# A minibinder meets a Sphingomonas zinc-finger protein

The starting design is a helical minibinder of 67 residues, set against an arginine-rich surface of its target, a zinc-finger domain-containing protein from an unclassified Sphingomonas.

Target: MKRTIRHRCGHLQHHDIFTFTAADQTRTELRLERQRCADCMATARAEQAAADRAAIAGYALPPLTGSARQVAWADTIRTERLAKLVRSHPARIAGLAAQVDAKWWIDHRRTPDDALMQSTLSVA

Starting binder: SFKKLLSLVDWDYYDSEEQQQIVHTVYLYSKGKNIKEIEKFLKNQGFDLNGHHWYVIEEIEKKLKSQ

Structure prediction before any mutation:
């Protein structure tokens, strides 16, 4: 079903909405109205990625390994997680960055920061 | 089939919003849509695309090959 949605950012976009029920149609339209349009979300994502990259620019990040798609997604995950930790745990960044398996970063994308840092601790 | 493909997904690794993306992704995949067609459809539904759709397809294809 084609709908013109006025997004939270004020922009209008045309959506070809697919839903399984009429209740899902209403819920989807309300969700879209509360979101930024696709162009504003893409801009915000690019700005956040640039800020995250800048926050950890002083660290050498070893190349990730995996398929091209895994590497691209894992690179975003690793960069975001390190950028959040760099102010509070600067000594942990190099050790975390040394995890180069792209699938590992994807599978642990929801691991809490404390548990993530503990996974790289060396305990005597 | 759609039902069989859904049974191959490890739902415990995904939250509710991710699961909604995956249901649509697997449905379109079962209808023979390619990854670009799936991405266009998901964007039209307002999902924020970061990798869930192709990741789940890769995992399904891997499991099918291991049968």
């Amino acid at each position: 079903m084609k709908r013109t949605i006025r997004h939270r950012c004020g922009h209008l976009q045309h959506h070809d909405i697919f839903t399984f029920t009429a209740a899902d149609q209403t819920r989807t339209e309300l969700r879209l109205e509360r979101q930024r349009c696709a162009d504003c979300m893409a801009t915000a994502r690019a700005e956040q990625a640039a800020a995250d990259r800048a926050a950890i620019a002083g660290y050498a990040l070893p190349p990730l390994t995996g398929s091209a798609r895994q590497v691209a997604w894992a690179d975003t995950i690793r960069t975001e997680r390190l950028a959040k930790l760099v102010r509070s745990h600067p000594a942990r960044i190099a050790g975390l960055a040394a995890q180069v398996d792209a699938k590992w970063w994807i599978d642990h994308r929801r691991t809490p920061d404390d548990a993530l840092m503990q996974s790289t601790l060396s305990v005597a | 089939s759609f039902k069989k493909l859904l049974s191959l997904v490890d739902w415990d690794y995904y939250d509710s919003e991710e699961q909604q993306q995956i249901v649509h992704t697997v449905y379109l995949y079962s209808k023979g849509k390619n990854i670009k067609e799936i991405e266009k459809f998901l964007k039209n539904q307002g999902f924020d695309l970061n990798g869930h759709h192709w990741y789940v397809i890769e995992e399904i294809e891997k499991k099918l090959k291991s049968q």

Target residues are always labelled as such; all others are the binder's. Binder helices 2 and 3 cover target Phe18 and Phe20, helix 4 lies against target Trp73, and Glu18 pairs with target Arg109 and Arg110. Every structure and outcome here is a model's prediction, untested by experiment.

## Helix 4 and the target's strand

Q: His52, in helix 4, rests on target Trp73. Does His52→Leu leave predicted binding better or worse than the start?

A: Better, and this becomes the current lead. Leucine keeps the contact, probably suiting the ring because it is nonpolar. Gln20 also gains a hydrogen bond to target Arg31.

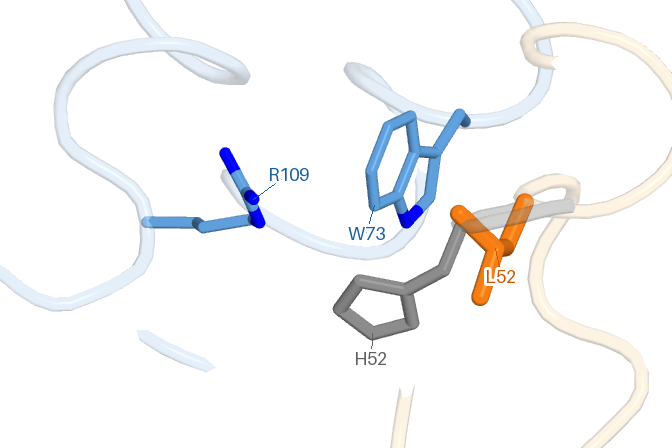
His52→Leu near target Trp73 and Arg109, with the old side chain gray, the new orange and target residues blue. These views use one predicted model apiece and draw its polar contacts as dashes; only those that persist from model to model count as bonds in the text.

Q: Gln45, in helix 3, hydrogen-bonds to the backbone of target Asp16. Would Gln45→Asn help or hurt the modelled interaction?

A: Neither, really, so the lead stays. The shorter amide loses that bond and only grazes the target, suggesting the bond is dispensable here.

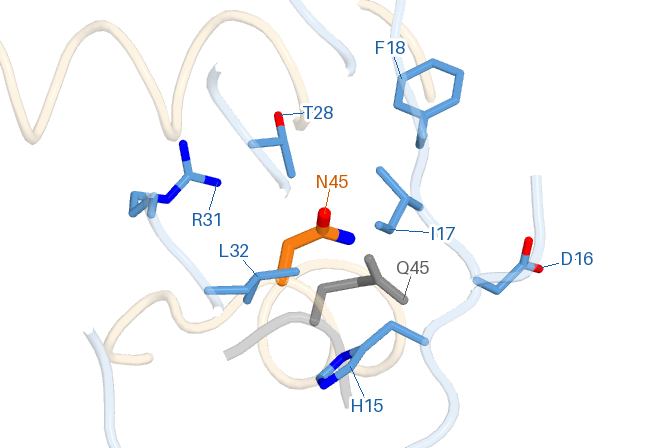
Gln45→Asn with target Asp16, Ile17, Arg31 and Leu32.

Q: At that same backbone contact, is Gln45→Arg predicted to give a stronger binder, a weaker one, or no change?

A: Weaker. No reliable pose emerges, so crowding or repulsion near target Arg31 is only a guess.

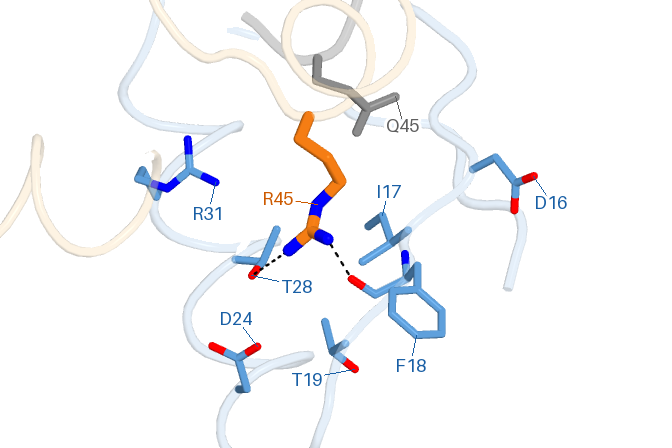
Gln45→Arg with target Asp16, Phe18 and Arg31.

## Around target Arg69

Q: Ile35, in helix 3, has no lasting target contact in the current lead. Does Ile35→Asp reduce predicted affinity?

A: No, it raises it greatly, and the swap is kept. Aspartate forms a salt bridge with target Arg69, and this pairing of opposite charges likely explains the gain.

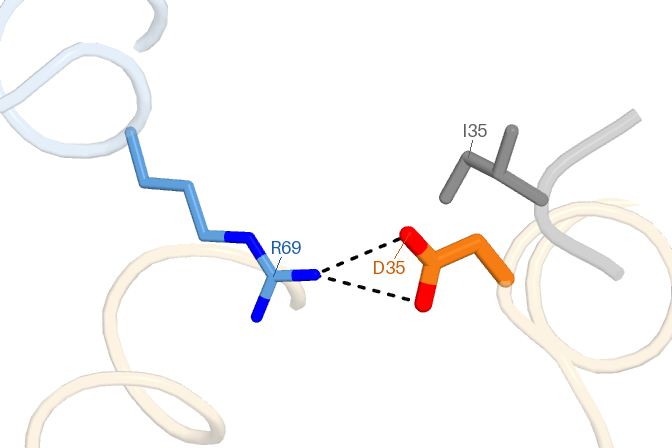
Ile35→Asp beside target Arg69.

Q: Gln45 now touches target Asp16, Ile17, Phe18 and Arg31, while Ile57 in helix 4 grazes target Arg69. Would you expect Gln45→Asn with Ile57→Val to help engagement?

A: No, the pair should hinder it. Asn45 retains only its backbone bond to target Arg31, and Val57 remains peripheral. Asn45 is neutral in the earlier lead, but the background differs, so neither swap can be singled out.

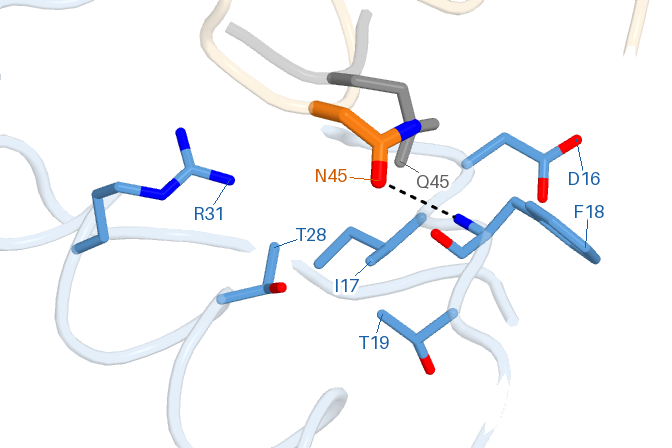
Gln45→Asn with target Asp16, Ile17, Phe18 and Arg31.

Q: Glu61, in helix 4, also forms a salt bridge with target Arg69. Is computed binding better or worse with Glu61→Arg?

A: Worse. The bridge disappears, as does Glu58's packing against target Arg69. Like charges probably repel.

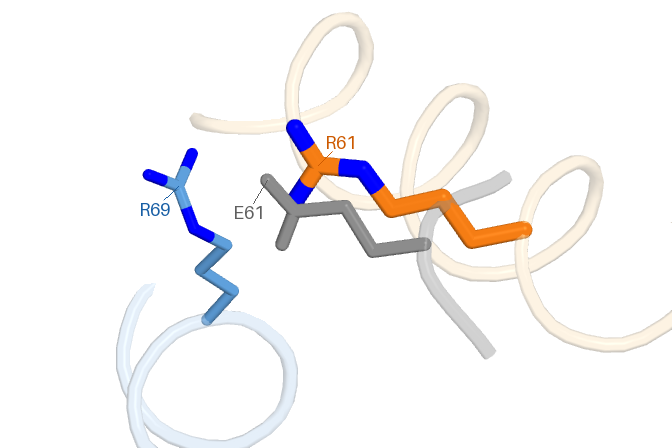
Glu61→Arg beside target Arg69.

## The binder's aromatic residues and helix 2

Q: Tyr14, in a loop, brushes target Arg109 and Arg110. Would Tyr14→Phe help or hurt?

A: It is predicted to hurt. Phenylalanine lacks the hydroxyl but makes the same light contacts, which leave the loss unexplained.

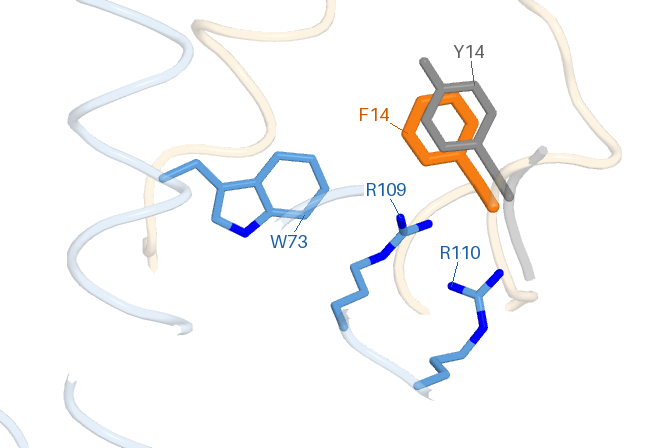
Tyr14→Phe with target Trp73, Arg109 and Arg110.

Q: In helix 4, Tyr55 nestles among target Gln70, Trp73, Lys103 and Ile106; Glu58 hydrogen-bonds to target Ser67 and leans on target Arg69. Is Tyr55→Ile with Glu58→Gln stronger, weaker or unchanged?

A: Far weaker, by prediction. Ile55 reaches only target Trp73, and Gln58 holds no stable contact. Lost packing and lost charge may both matter.

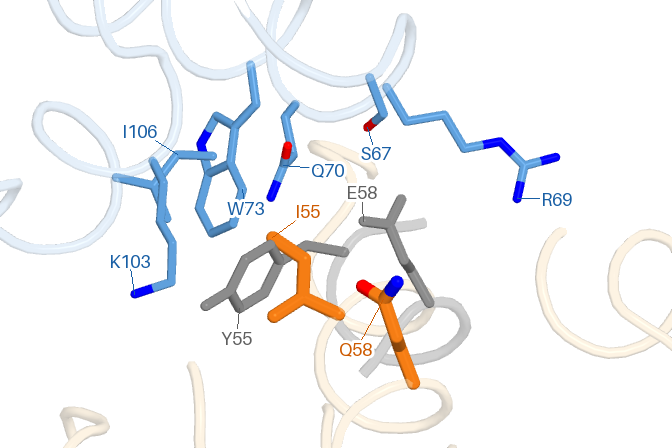
Tyr55→Ile and Glu58→Gln with target Ser67, Arg69, Trp73 and Ile106.

Q: Gln20, in helix 2, skims target Arg27 and Arg31; Trp54, in helix 4, lies against target Arg69. Does Gln20→Gly with Trp54→Ala reduce computed affinity?

A: No, it raises it, and both swaps join the lead. Gly20 makes no lasting contact, while Ala54 still meets target Arg69. Less bulk may ease crowding there, though this trial cannot divide the credit.

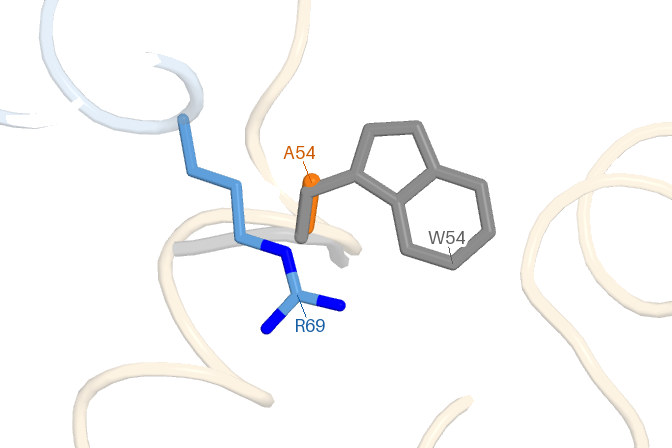
Trp54→Ala beside target Arg69.

Q: With Gly20 sitting clear of the target, would you expect the reversal Gly20→Gln to help engagement?

A: No, modelled engagement seems unaffected, and glycine stays. Glutamine merely brushes target Arg31. This points to Trp54→Ala as the source of the preceding gain.

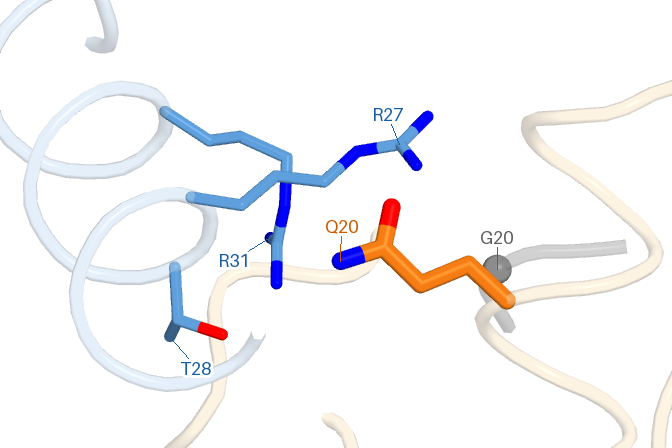
Gly20→Gln with target Arg27, Thr28 and Arg31.

Q: Tyr14 still lightly touches target Arg109 and Arg110. Does Tyr14→Glu leave predicted binding better or worse than the current lead?

A: Far worse. Glutamate pairs with neither arginine, Tyr13 loses target Ile106 and Asp107, and Phe2 loses target Phe20. Since phenylalanine also falls short, the whole tyrosine may help shape this loop.

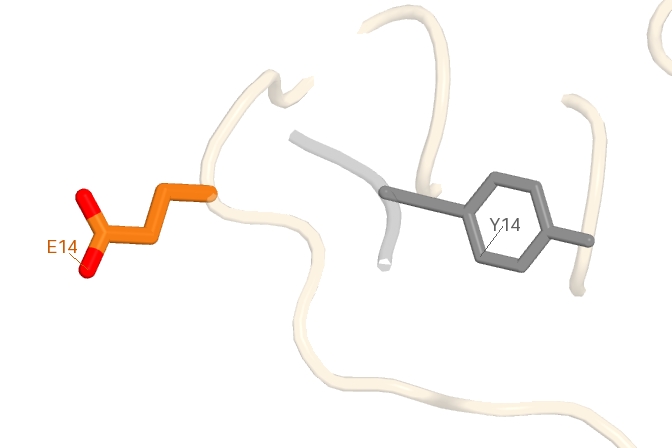
Tyr14→Glu, with the old binder laid onto the new pose.

## Near target Trp73

Q: Asn50, in the loop before helix 4, sits against target Trp73. Would Asn50→Asp help or hurt the computed interaction?

A: Neither, and the lead stands. Aspartate keeps the packing and adds a hydrogen bond to that tryptophan, perhaps offset by the cost of drawing a charge out of water.

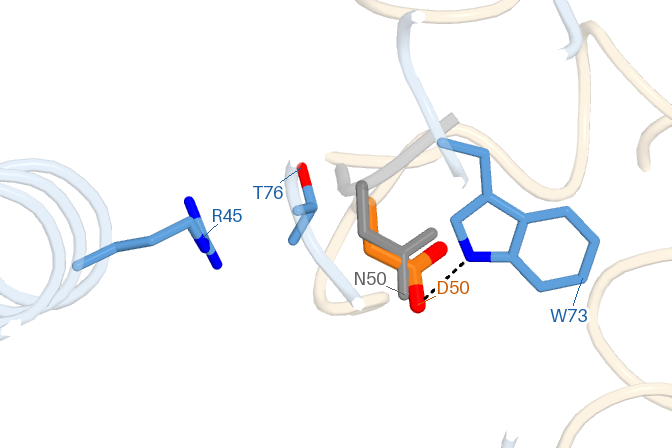
Asn50→Asp with target Arg45, Trp73 and Thr76.

Q: Glu18, in helix 2, bridges target Arg109 and Arg110, and Tyr55 fills its niche beside target Trp73. Does Glu18→Gln with Tyr55→Trp mean stronger, weaker or unchanged binding?

A: Weaker, in the model. Gln18 trades both salt bridges for contact with target Trp73, while Trp55 keeps tyrosine's partners. Either swap could be responsible.

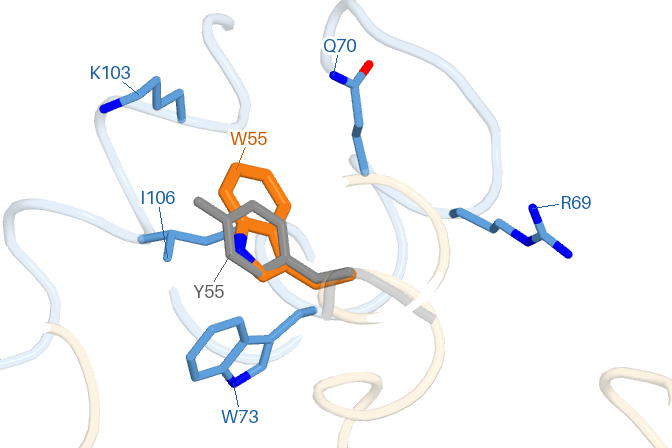
Tyr55→Trp from the paired swap, with target Gln70, Trp73, Lys103 and Ile106.

Q: In that same niche, does Tyr55→Trp alone reduce predicted affinity?

A: Yes, even with Glu18 intact. Its packing partners are unchanged, so contacts give no clear reason; the larger ring may fit less comfortably.

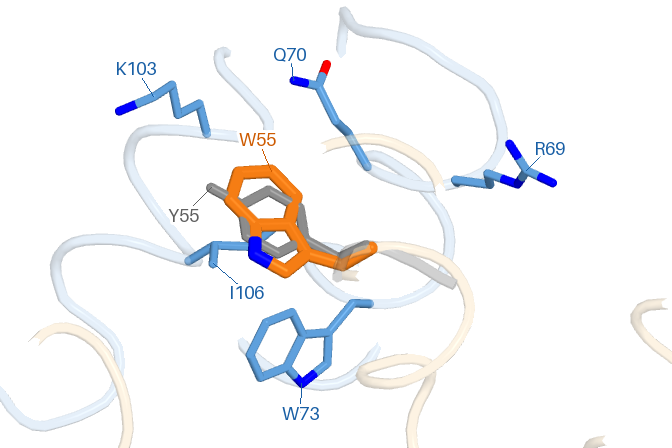
Tyr55→Trp alone, with target Gln70, Trp73, Lys103 and Ile106.

## The loop at target Arg45

Q: The backbone of Leu49 hydrogen-bonds to target Arg45. Would you expect Leu49→Pro to help engagement?

A: Yes, it should help, and it enters the lead. Proline gives up that bond and just grazes target Trp73. Phe47 now meets target Arg31, and Asn50 shifts from target Trp73 to target Thr76. Proline restricts the backbone, plausibly steadying a favorable loop shape.

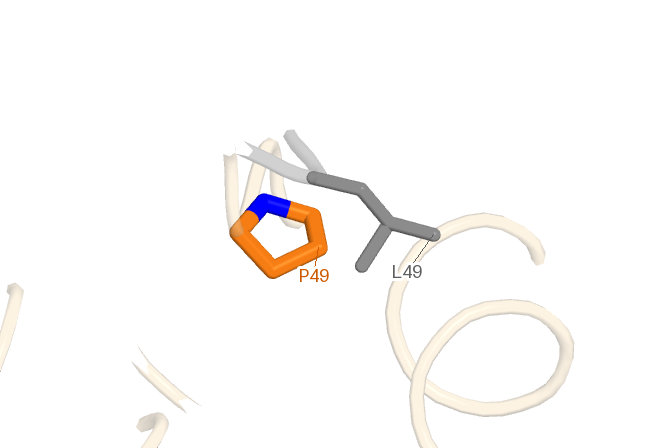
Leu49→Pro, with no target residue close enough to draw.

Q: Phe47 rests on target Arg31 and bonds through its backbone to target Arg45. Is modelled binding better or worse with Phe47→Met?

A: Neither; it looks about equal, so phenylalanine stays. Methionine loses the packing but keeps the backbone bond, which may matter more.

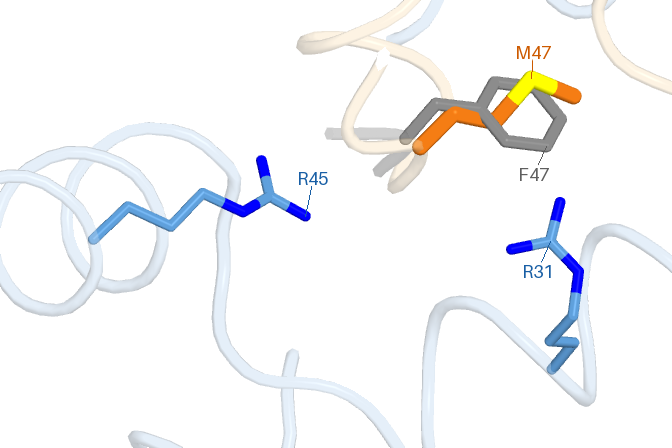
Phe47→Met with target Arg31 and Arg45.

## Target Ser67 and Arg69

Q: Glu58 hydrogen-bonds to target Ser67 and lies along target Arg69. Would Glu58→Arg help or hurt?

A: It is predicted to hurt badly. Arginine keeps both contacts but puts positive charge beside target Arg69, a likely penalty. Tyr13 and Tyr55 also lose some packing.

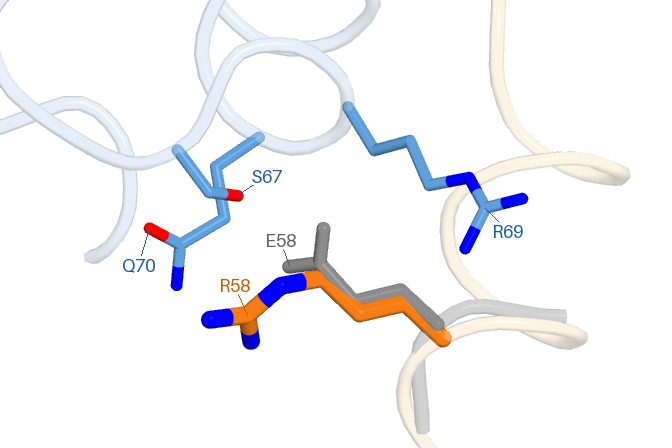
Glu58→Arg with target Ser67, Arg69 and Gln70.

Q: Asp35 forms a salt bridge with target Arg69. Where does Asp35→Ala with Glu58→Arg belong: stronger, weaker or no change?

A: Far weaker, as computed, with a pose too uncertain to read contacts from. Removing two acids and adding a base presumably spoils the charge match.

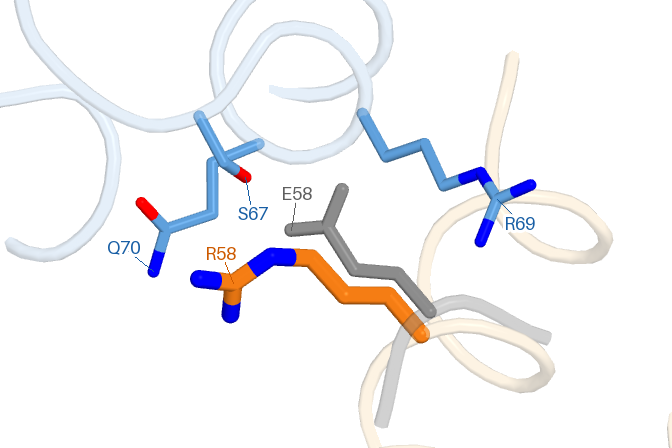
Glu58→Arg from the paired swap, with target Ser67, Arg69 and Gln70.

## The whole interface

The best design carries Gln20→Gly, Ile35→Asp, Leu49→Pro, His52→Leu and Trp54→Ala. It is predicted to bind far better than the start, with a confidently modelled interface.

Final binder: SFKKLLSLVDWDYYDSEEQGQIVHTVYLYSKGKNDKEIEKFLKNQGFDPNGLHAYVIEEIEKKLKSQ

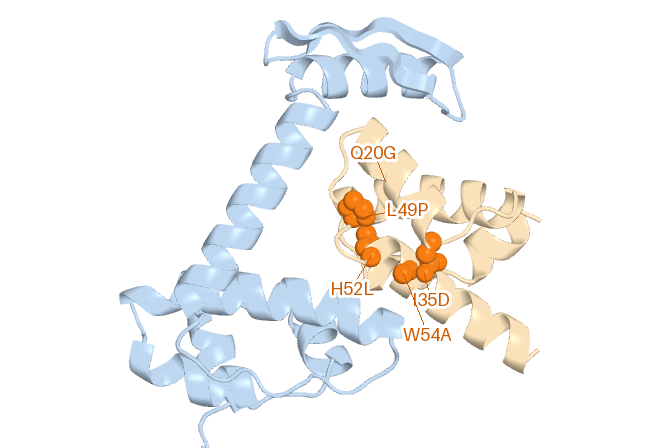
The final complex, with the target pale blue, the binder pale orange and side chains that differ from the start as orange spheres.

What does this target want? The predictions favor negative charge around target Arg69, supplied by Asp35, Glu58 and Glu61, with a small alanine at position 54. They favor nonpolar Leu52 on target Trp73, tyrosine at 55 and 14, and proline in the loop at 49.

The modelled interface also rests on Glu18 and Asp48 pairing with target arginines, Tyr13 meeting target Ile106 and Asp107, and Phe2, Val23, Tyr27 and Phe41 covering target Phe18 and Phe20, though no trial isolates these. Positions 20, 47 and 50 tolerate the alternatives tried. The predictions argue against arginine at 45, 58 or 61, tryptophan at 54 or 55, and phenylalanine or especially glutamate at 14.